Nanobody design against a UspA domain protein from Okeania hirsuta

The target is a UspA domain-containing protein from the cyanobacterium Okeania hirsuta, and the sequence used may be a single domain of it. The site of interest takes in a helix, the neighbouring strands and nearby loops. All structures here are models, and each effect on binding is a prediction from a modelled interface, not a measurement.

The target sequence is: MKNILVPTDFSDYSEYALQAAIKFARKISGQIYLYHRIHLHPDWNIFTDEEKACHPNLLKKEEEMMAEFSKVIDRNMHSGFVSTPFILLEI

The starting nanobody is: QVQLVESGGGLVQAGGSLRLSCAASGITVSRYIMAWYRQDPGKQRALVARIFLNGNTYYDDSVKGRFTISRDNAKNTVHLQMNSLKPEDTAVYYCNAIGFYYPENYWGQGTQVTVSS

Predicted structure:
């Protein structure tokens, strides 16, 4: 299965790029990874829930980003392709 | 080794209910974007429901109000409660886990749901 990384900044232009990528993925039976880079704690992906609770501003940042992904995915889900957010953590 | 195992499928009359379960090993379901897909005969897999790390959910319009995705972190399982089933809901249902921090993608082997008139 071929994986296609599509960056988004949640703008209309990035969504047009996503729609073009969906058309291409349909042709090759590929899977789309929708991706957005944000700055969180370097160890965020290995923190326990208790450790994350010590950083309420970062939790809020992550929650807001999740809401934006949900909107973009919802608008494009009728296309029948897997679409997934993925975050690059700042070092 | 990551493994997703679906269960709870079967034959049910229209209007009935089923509860699908996805047991995960090798991953912690609270750290992944979990989803249910279904595949109609002769068609591509289509997203049915998704649950994000923060608990936000998405449903395809054809199942809104009838299906509920949920996560049981203690049992490391994801469920799909399927109510008011229609013949159109007949499909193979797949559990899916997608990495949020890294591009990981895991699928189960599927469970058949058949809704008779």
């Amino acid at each position: 299965m071929k994986n296609i990384l599509v960056p988004t900044d949640f703008s209309d232009y990035s969504e047009y790029a996503l729609q073009a990528a969906i058309k291409f993925a349909r042709k090759i039976s590929g899977q789309i990874y929708l991706y957005h880079r944000i700055h969180l704690h370097p160890d965020w992906n290995i923190f326990t829930d208790e450790e994350k609770a010590c950083h309420p501003n970062l939790l809020k940042k992550e929650e807001e980003m999740m809401a934006e992904f949900s909107k973009v995915i919802d608008r494009n889900m009728h296309s029948g392709f897997v679409s997934t957010p993925f975050i690059l953590l700042e070092i | 080794q990551v493994q997703l195992v679906e269960s709870g499928g079967g034959l049910v009359q229209a209007g009935g209910s089923l509860r699908l379960s996805c047991a995960a090993s090798g991953i912690t379901v609270s750290r992944y974007i979990m989803a249910w897909y279904r595949q109609d005969p002769g068609k591509q897999r289509a997203l049915v429901a998704r649950i994000f790390l923060n608990g936000n959910t998405y449903y395809d319009d054809s199942v809104k109000g009838r299906f509920t995705i949920s996560r049981d972190n203690a049992k490391n399982t994801v469920h799909l409660q399927m109510n008011s089933l229609k013949p159109e809901d007949t499909a193979v249902y797949y559990c899916n886990a997608i990495g949020f921090y890294y591009p990981e993608n895991y699928w189960g082997q599927g469970t058949q749901v058949t809704v008779s008139s």

Numbering runs sequentially along each chain, not by an antibody scheme. Every swap is in the binder, and each mutant is built on and compared with the reference, the best design so far. Initially that is the starting nanobody, which has no reliable placement on the target.

We begin in CDR3 with p.Ile98Tyr + p.Tyr102Ala + p.Asn105Asp, at positions with no assignable contacts. Predicted binding is essentially unchanged, and the start remains the reference. Moving an aromatic ring along the loop and adding a charge leaves the pose unsettled.

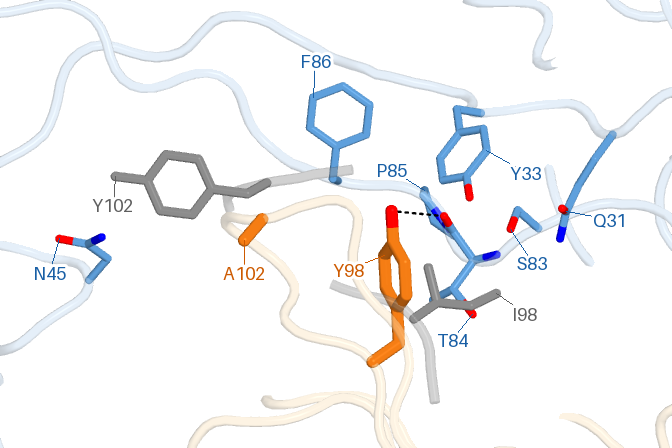
The p.Ile98Tyr + p.Tyr102Ala swaps near target Ser83 to Phe86, with old side chains gray, new ones orange and target residues blue. Here and below, any dashes link polar atoms that lie close in one sampled model; the text counts only contacts that most of the models share.

The mutant p.Ile98Tyr + p.Phe100Met + p.Tyr102Ala also alters the unplaced CDR3. The modelled interaction gets weaker. It trades two rings for a flexible chain and a methyl group while adding another ring, but without a pose the loss cannot be traced.

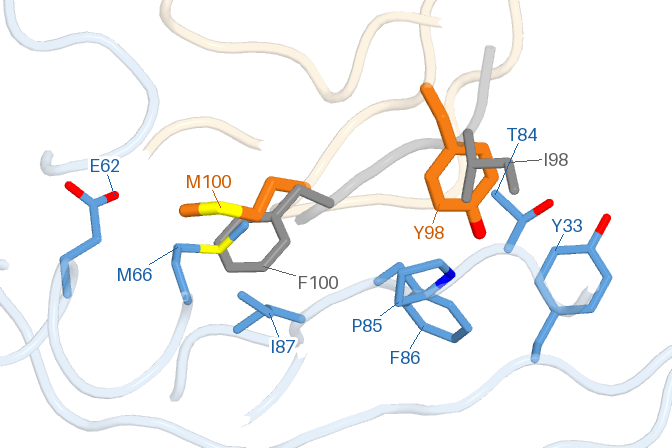
The p.Phe100Met + p.Ile98Tyr swaps with target Met66 and Thr84 to Ile87.

With p.Arg50His + p.Ile98Leu + p.Tyr101Thr, the changes extend to CDR2, again with no known partners. This combination is predicted to destabilize the complex. Positions 50 and 101 both get shorter side chains, and no dependable interface emerges.

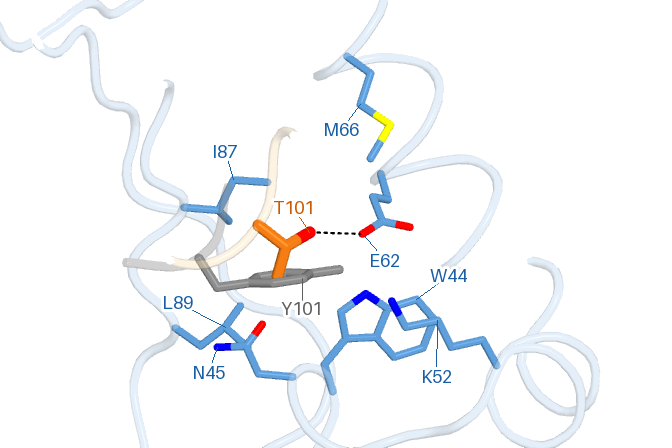
The p.Tyr101Thr swap with target Trp44, Asn45, Lys52 and Glu62.

Next, p.Leu53Arg + p.Gly99Ser + p.Tyr101Phe puts a charge in CDR2, restricts the CDR3 backbone and removes a hydroxyl, all at unplaced residues. Predicted binding is weaker. The pose stays uncertain, so no one swap can be blamed.

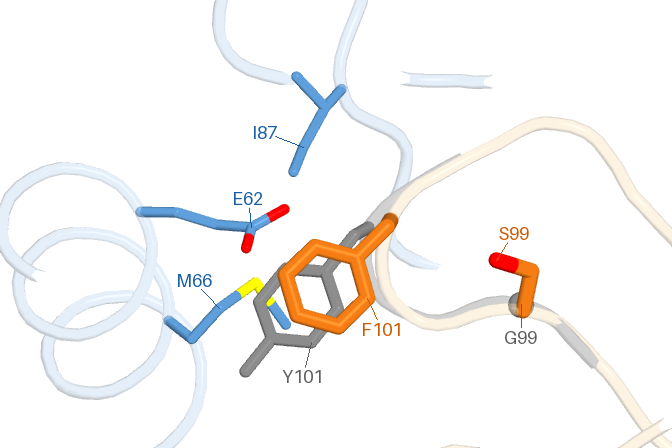
The p.Tyr101Phe + p.Gly99Ser swaps with target Glu62, Met66 and Ile87, the old binder laid onto the new pose.

In p.Tyr58Arg + p.Phe100Met + p.Tyr101Phe, three aromatic residues without defined contacts change together. The result is a weaker modelled interaction, with no trustworthy geometry to explain it.

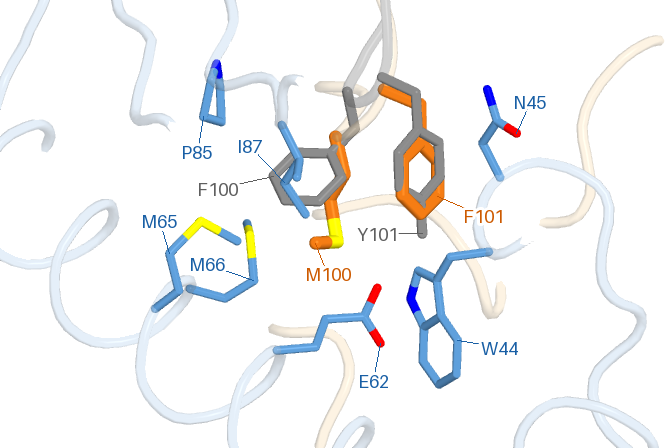
The p.Tyr101Phe + p.Phe100Met swaps with target Trp44, Asn45, Glu62 and Ile87.

The single swap p.Arg31Asp reverses a charge in CDR1, where the arginine has no established partner. It is predicted to destabilize the complex. Arginine is thus preferred to aspartate here, though the unresolved pose cannot say whether charge or reach matters.

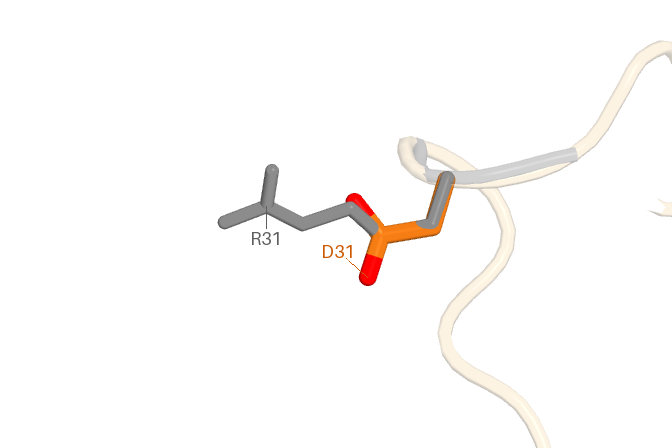
The p.Arg31Asp swap, with the old binder laid onto the new pose and no target residue close enough to draw.

The mutant p.Tyr58Ile + p.Tyr102Ala + p.Asn105Asp pairs a CDR2 change with two earlier CDR3 swaps, still from the unplaced start. Predicted binding is stronger, and all three enter the reference. Now a pose appears. Ile58 rests against target Ser70, Ile73 and Met77, Ala102 grazes target Phe86, and Asp105 hydrogen-bonds to target Gln31. The two CDR3 swaps gave no gain alongside Tyr98, which points tentatively to Ile58, a compact hydrophobe on a partly nonpolar helix face.

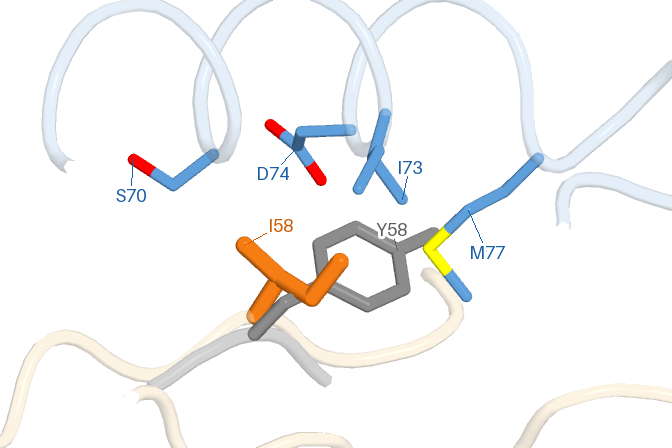
The p.Tyr58Ile swap with target Ser70, Ile73, Asp74 and Met77.

From there comes p.Ile98Val + p.Phe100Trp + p.Tyr101Arg. Ile98 lies along target Ser83 to Pro85. Phe100 sits among target Glu62, Met65, Met66, Phe69 and Ile87, bonding backbone to backbone with Ile87. Tyr101 touches target Trp44, Asn45 and Ile87 and hydrogen-bonds to Lys52 and Glu62. The modelled interaction weakens, and the pose becomes unreliable. Tryptophan might crowd its site, or arginine might suit the neighbourhood of Lys52 poorly.

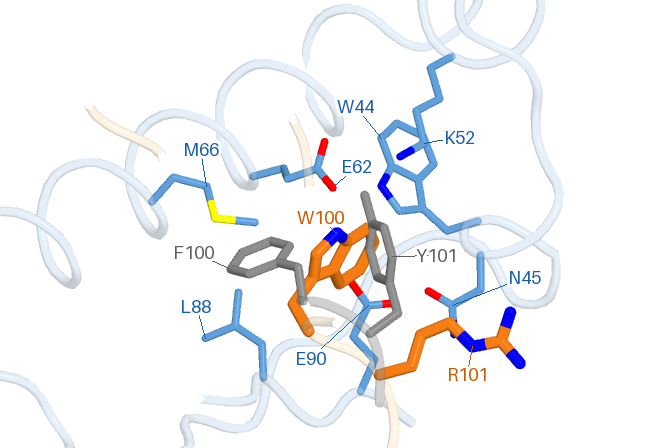
The p.Phe100Trp + p.Tyr101Arg swaps with target Trp44, Lys52, Glu62 and Met66.

The swap p.Phe52Tyr adds a hydroxyl to a CDR2 ring that lies against target Phe69, Ser70 and Ile73. Predicted binding is weaker, and the binder loses its defined placement. Burying a polar group on this mostly nonpolar patch is a plausible cost.

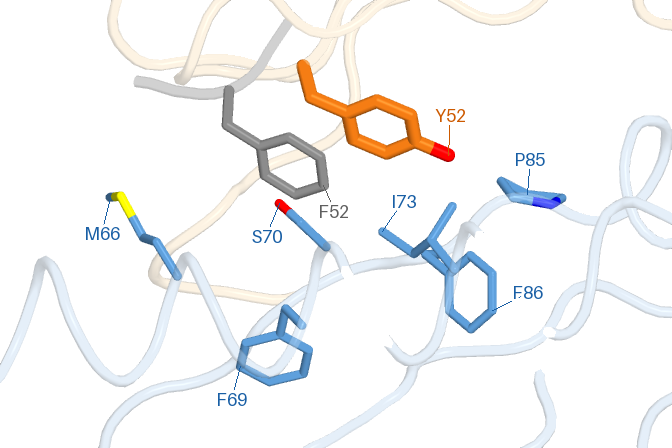
The p.Phe52Tyr swap with target Phe69, Ser70, Ile73 and Pro85.

The reversion p.Ile58Tyr replaces the side chain touching target Ser70, Ile73 and Met77. It is predicted to destabilize the complex, and the pose is again uncertain. This isolates position 58: isoleucine does better than tyrosine, probably because the ring is too bulky against the helix.

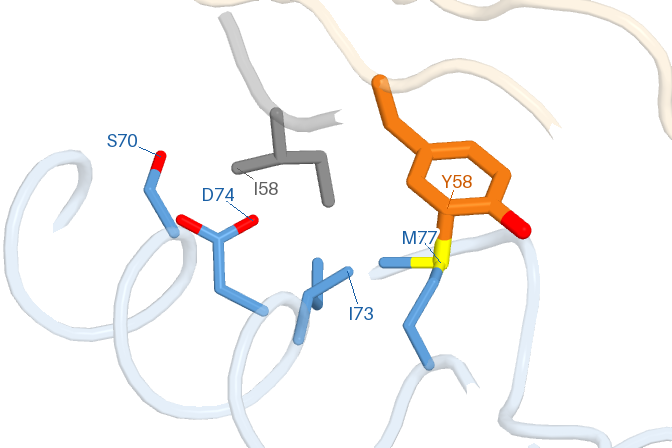
The p.Ile58Tyr swap with target Ser70, Ile73, Asp74 and Met77.

In p.Asn56His + p.Ile58Leu + p.Tyr101Arg, Asn56 only brushes target Met66, Ala67 and Ser70, whereas Ile58 holds the helix and Tyr101 bridges target Lys52 and Glu62. The modelled interaction gets much weaker, with no credible pose. Both mutants carrying Arg101 have lost ground, but neither separates it from its companions.

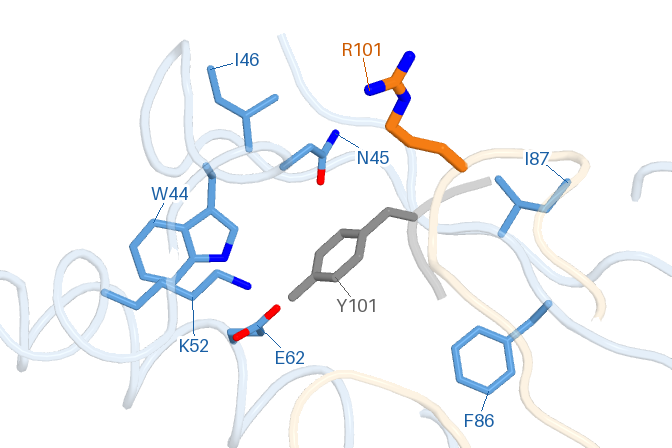
The p.Tyr101Arg swap with target Trp44, Asn45, Lys52 and Glu62.

Then comes p.Arg50Met + p.Ile98Tyr + p.Phe100Met. Arg50 makes glancing contact with target Ile73 and Val82, Ile98 follows the target strand at Ser83 to Pro85, and Phe100 lies between that strand and the helix. The set is predicted to stabilize the complex and is carried forward.

The pose shifts. Met50 lightly touches target Ile73 and Pro85. Tyr98 covers target Phe86 to Leu88 and hydrogen-bonds to the Ile87 backbone, while Met100 meets target Glu62, Met66 and Leu89, its backbone bond moving to Leu89. Binder Ile33 and Phe52 gain contact with target Ile87, but the bonds to target Lys52 and Gln31 lapse. Taking a charge off a nonpolar surface may help, although credit belongs to the set. Tyr98 and Met100 were both in an earlier, unfavorable mutant, so context evidently matters.

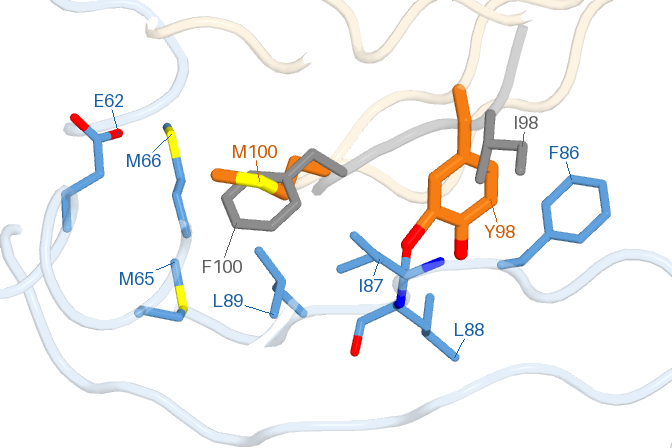
The p.Phe100Met + p.Ile98Tyr swaps with target Glu62, Met66 and Phe86 to Leu89.

The swap p.Ile33Gly removes the CDR1 side chain that leans on target Ile87. Predicted binding gets stronger, making this the reference. Gly33 has no persistent contact, but the pose shifts again: binder Tyr37 reaches target Val82, Met50 settles onto Pro85, and Tyr98 leaves Phe86 for Thr84. The bonds to target Lys52 and Gln31 are also present again. The isoleucine may have propped the surfaces apart, so that losing its contact lets others form.

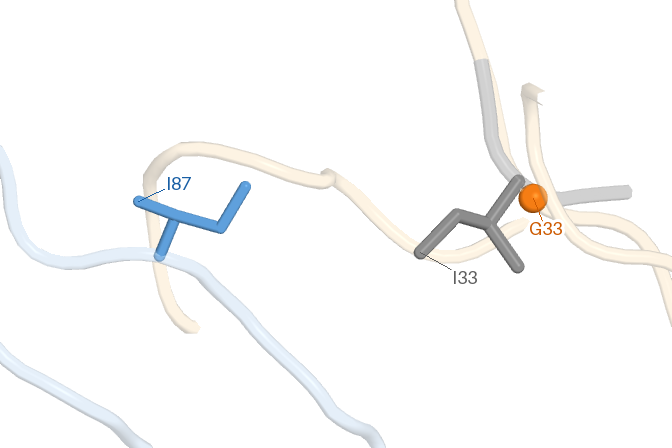
The p.Ile33Gly swap beside target Ile87.

Now consider p.Ile58Leu + p.Tyr101Phe + p.Pro103Leu. Ile58 currently touches target Ser70, Ile73 and Asp74, Tyr101 bonds to target Lys52 and Glu62, and Pro103 rests on target Tyr33 and Phe86. The modelled interaction is weaker. Leu58 adds target Met77, Phe101 reaches Ile91 and Leu103 trades Phe86 for Leu88. However, the hydroxyl's bonds vanish, as does the packing by binder Tyr37 and Met50, and the new hydrophobic contacts apparently do not compensate.

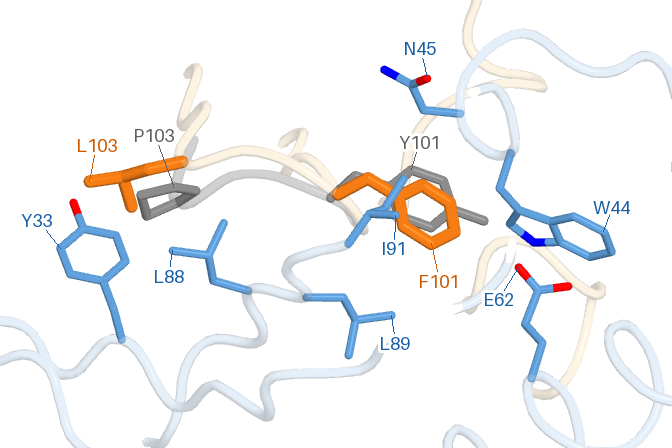
The p.Tyr101Phe + p.Pro103Leu swaps with target Tyr33, Trp44, Glu62, Leu88 and Leu89.

On its own, p.Tyr98Thr shrinks the residue covering target Thr84 and Pro85. This is predicted to destabilize the complex. Threonine only skims target Pro85 and Phe86, and binder Tyr37 loses target Val82. In this pose, a small polar side chain seems to cover the strand less well than the ring.

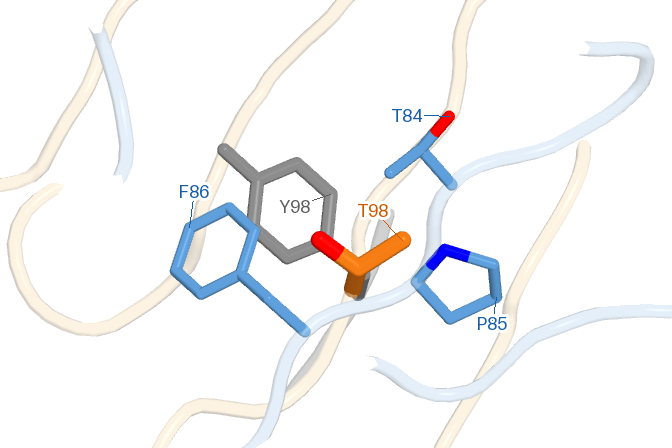
The p.Tyr98Thr swap with target Thr84, Pro85 and Phe86.

The mutant p.Tyr98Val + p.Tyr101Phe + p.Pro103Ser alters the CDR3 residues that meet target Thr84 and Pro85, Lys52 and Glu62, and Tyr33 and Phe86, respectively. Predicted binding is far weaker. Val98 keeps its partners, but Phe101 retains only target Asn45 and Leu89, and Ser103 scarcely reaches Phe86. Binder Met100 loses its backbone bond to target Ile87, and Asp105 its bond to Gln31. The whole loop appears to loosen, perhaps partly for want of proline's rigidity.

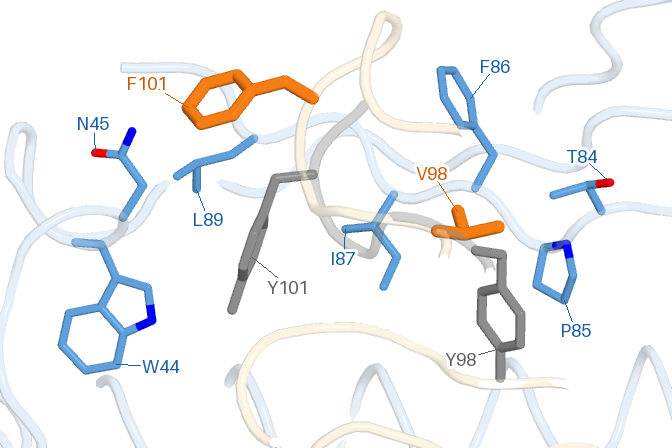
The p.Tyr101Phe + p.Tyr98Val swaps with target Trp44, Asn45, Thr84, Pro85 and Leu89.

Taken alone, p.Tyr101Phe removes just the hydroxyl from a residue that bonds to target Lys52 and Glu62 and touches Trp44, Asn45, Ile87 and Leu89. The modelled interaction gets weaker. Both hydrogen bonds go, along with the Trp44 and Ile87 contacts, and binder Arg31 and Asn54 lose their bonds to the target's Phe47 backbone and Glu63. The hydroxyl probably positions the ring and steadies the surrounding interface.

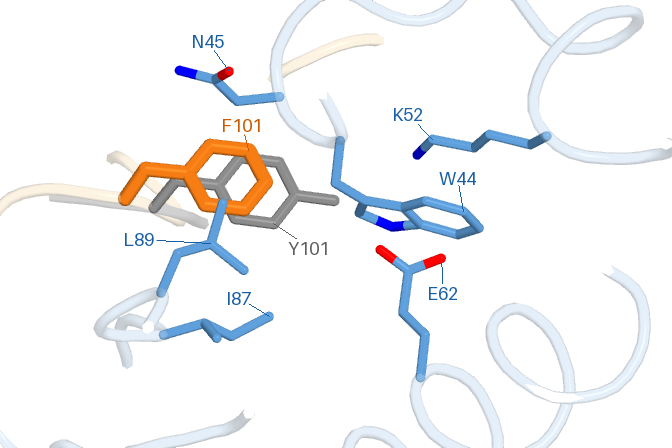
The p.Tyr101Phe swap with target Trp44, Asn45, Lys52, Glu62, Ile87 and Leu89.

The reversion p.Ile58Tyr is made again in this background, where isoleucine meets target Ser70, Ile73 and Asp74. It is predicted to destabilize the complex severely. Tyrosine keeps Ile73 and Asp74 but loses Ser70, while binder Phe52, Leu53 and Asn54 lose their hold on target Phe69, Met66 and Glu63, respectively. The ring seems to lever CDR2 off the helix, consistent with the earlier reversion.

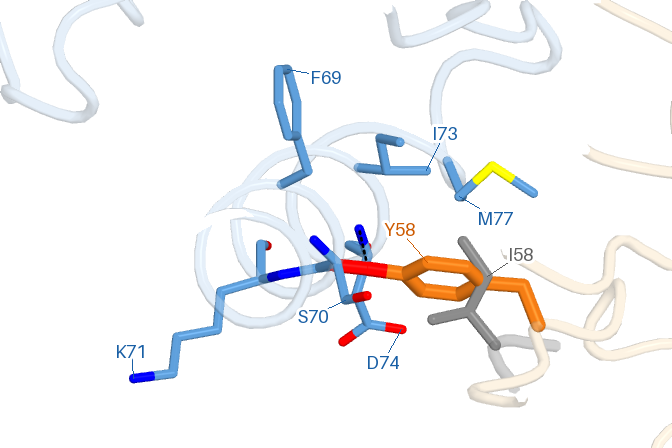
The p.Ile58Tyr swap with target Phe69, Ser70, Ile73, Asp74 and Met77.

The best design overall carries p.Ile33Gly + p.Arg50Met + p.Tyr58Ile + p.Ile98Tyr + p.Phe100Met + p.Tyr102Ala + p.Asn105Asp. Its predicted binding is far stronger than that of the start, though confidence in the modelled interface is only moderate.

Its sequence is: QVQLVESGGGLVQAGGSLRLSCAASGITVSRYGMAWYRQDPGKQRALVAMIFLNGNTIYDDSVKGRFTISRDNAKNTVHLQMNSLKPEDTAVYYCNAYGMYAPEDYWGQGTQVTVSS

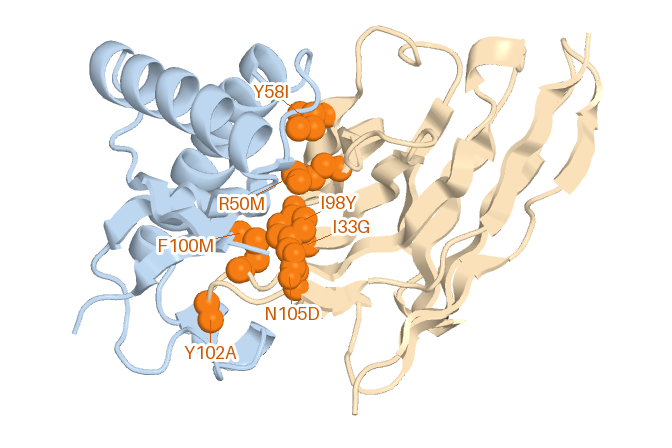
The whole final complex, with the target pale blue, the binder pale orange and side chains that differ from the start as orange spheres.

The predictions favor a binder that lays CDR2 along the target helix from Glu63 to Asp74 and CDR3 along the strand from Thr84 to Leu89. On the helix, they favor compact isoleucine at binder position 58 and nonpolar phenylalanine at 52, with Leu53 and Asn54 alongside. On the strand, they favor tyrosine at 98 over target Thr84 and Pro85, with glycine at 33 apparently leaving room. Tyrosine at 101 supplies both a ring for packing and a hydroxyl for target Lys52 and Glu62.

Met50, Met100, Ala102, Pro103 and Asp105 fit this arrangement, but none was tested alone. Framework residues complete the modelled interface, with binder Tyr37 on target Val82, Leu47 on Met77 and Lys64 in a salt bridge with Asp74. The predictions argue against tyrosine at binder 52 or 58, isoleucine at 33, threonine at 98, aspartate at 31 and loss of the hydroxyl at 101.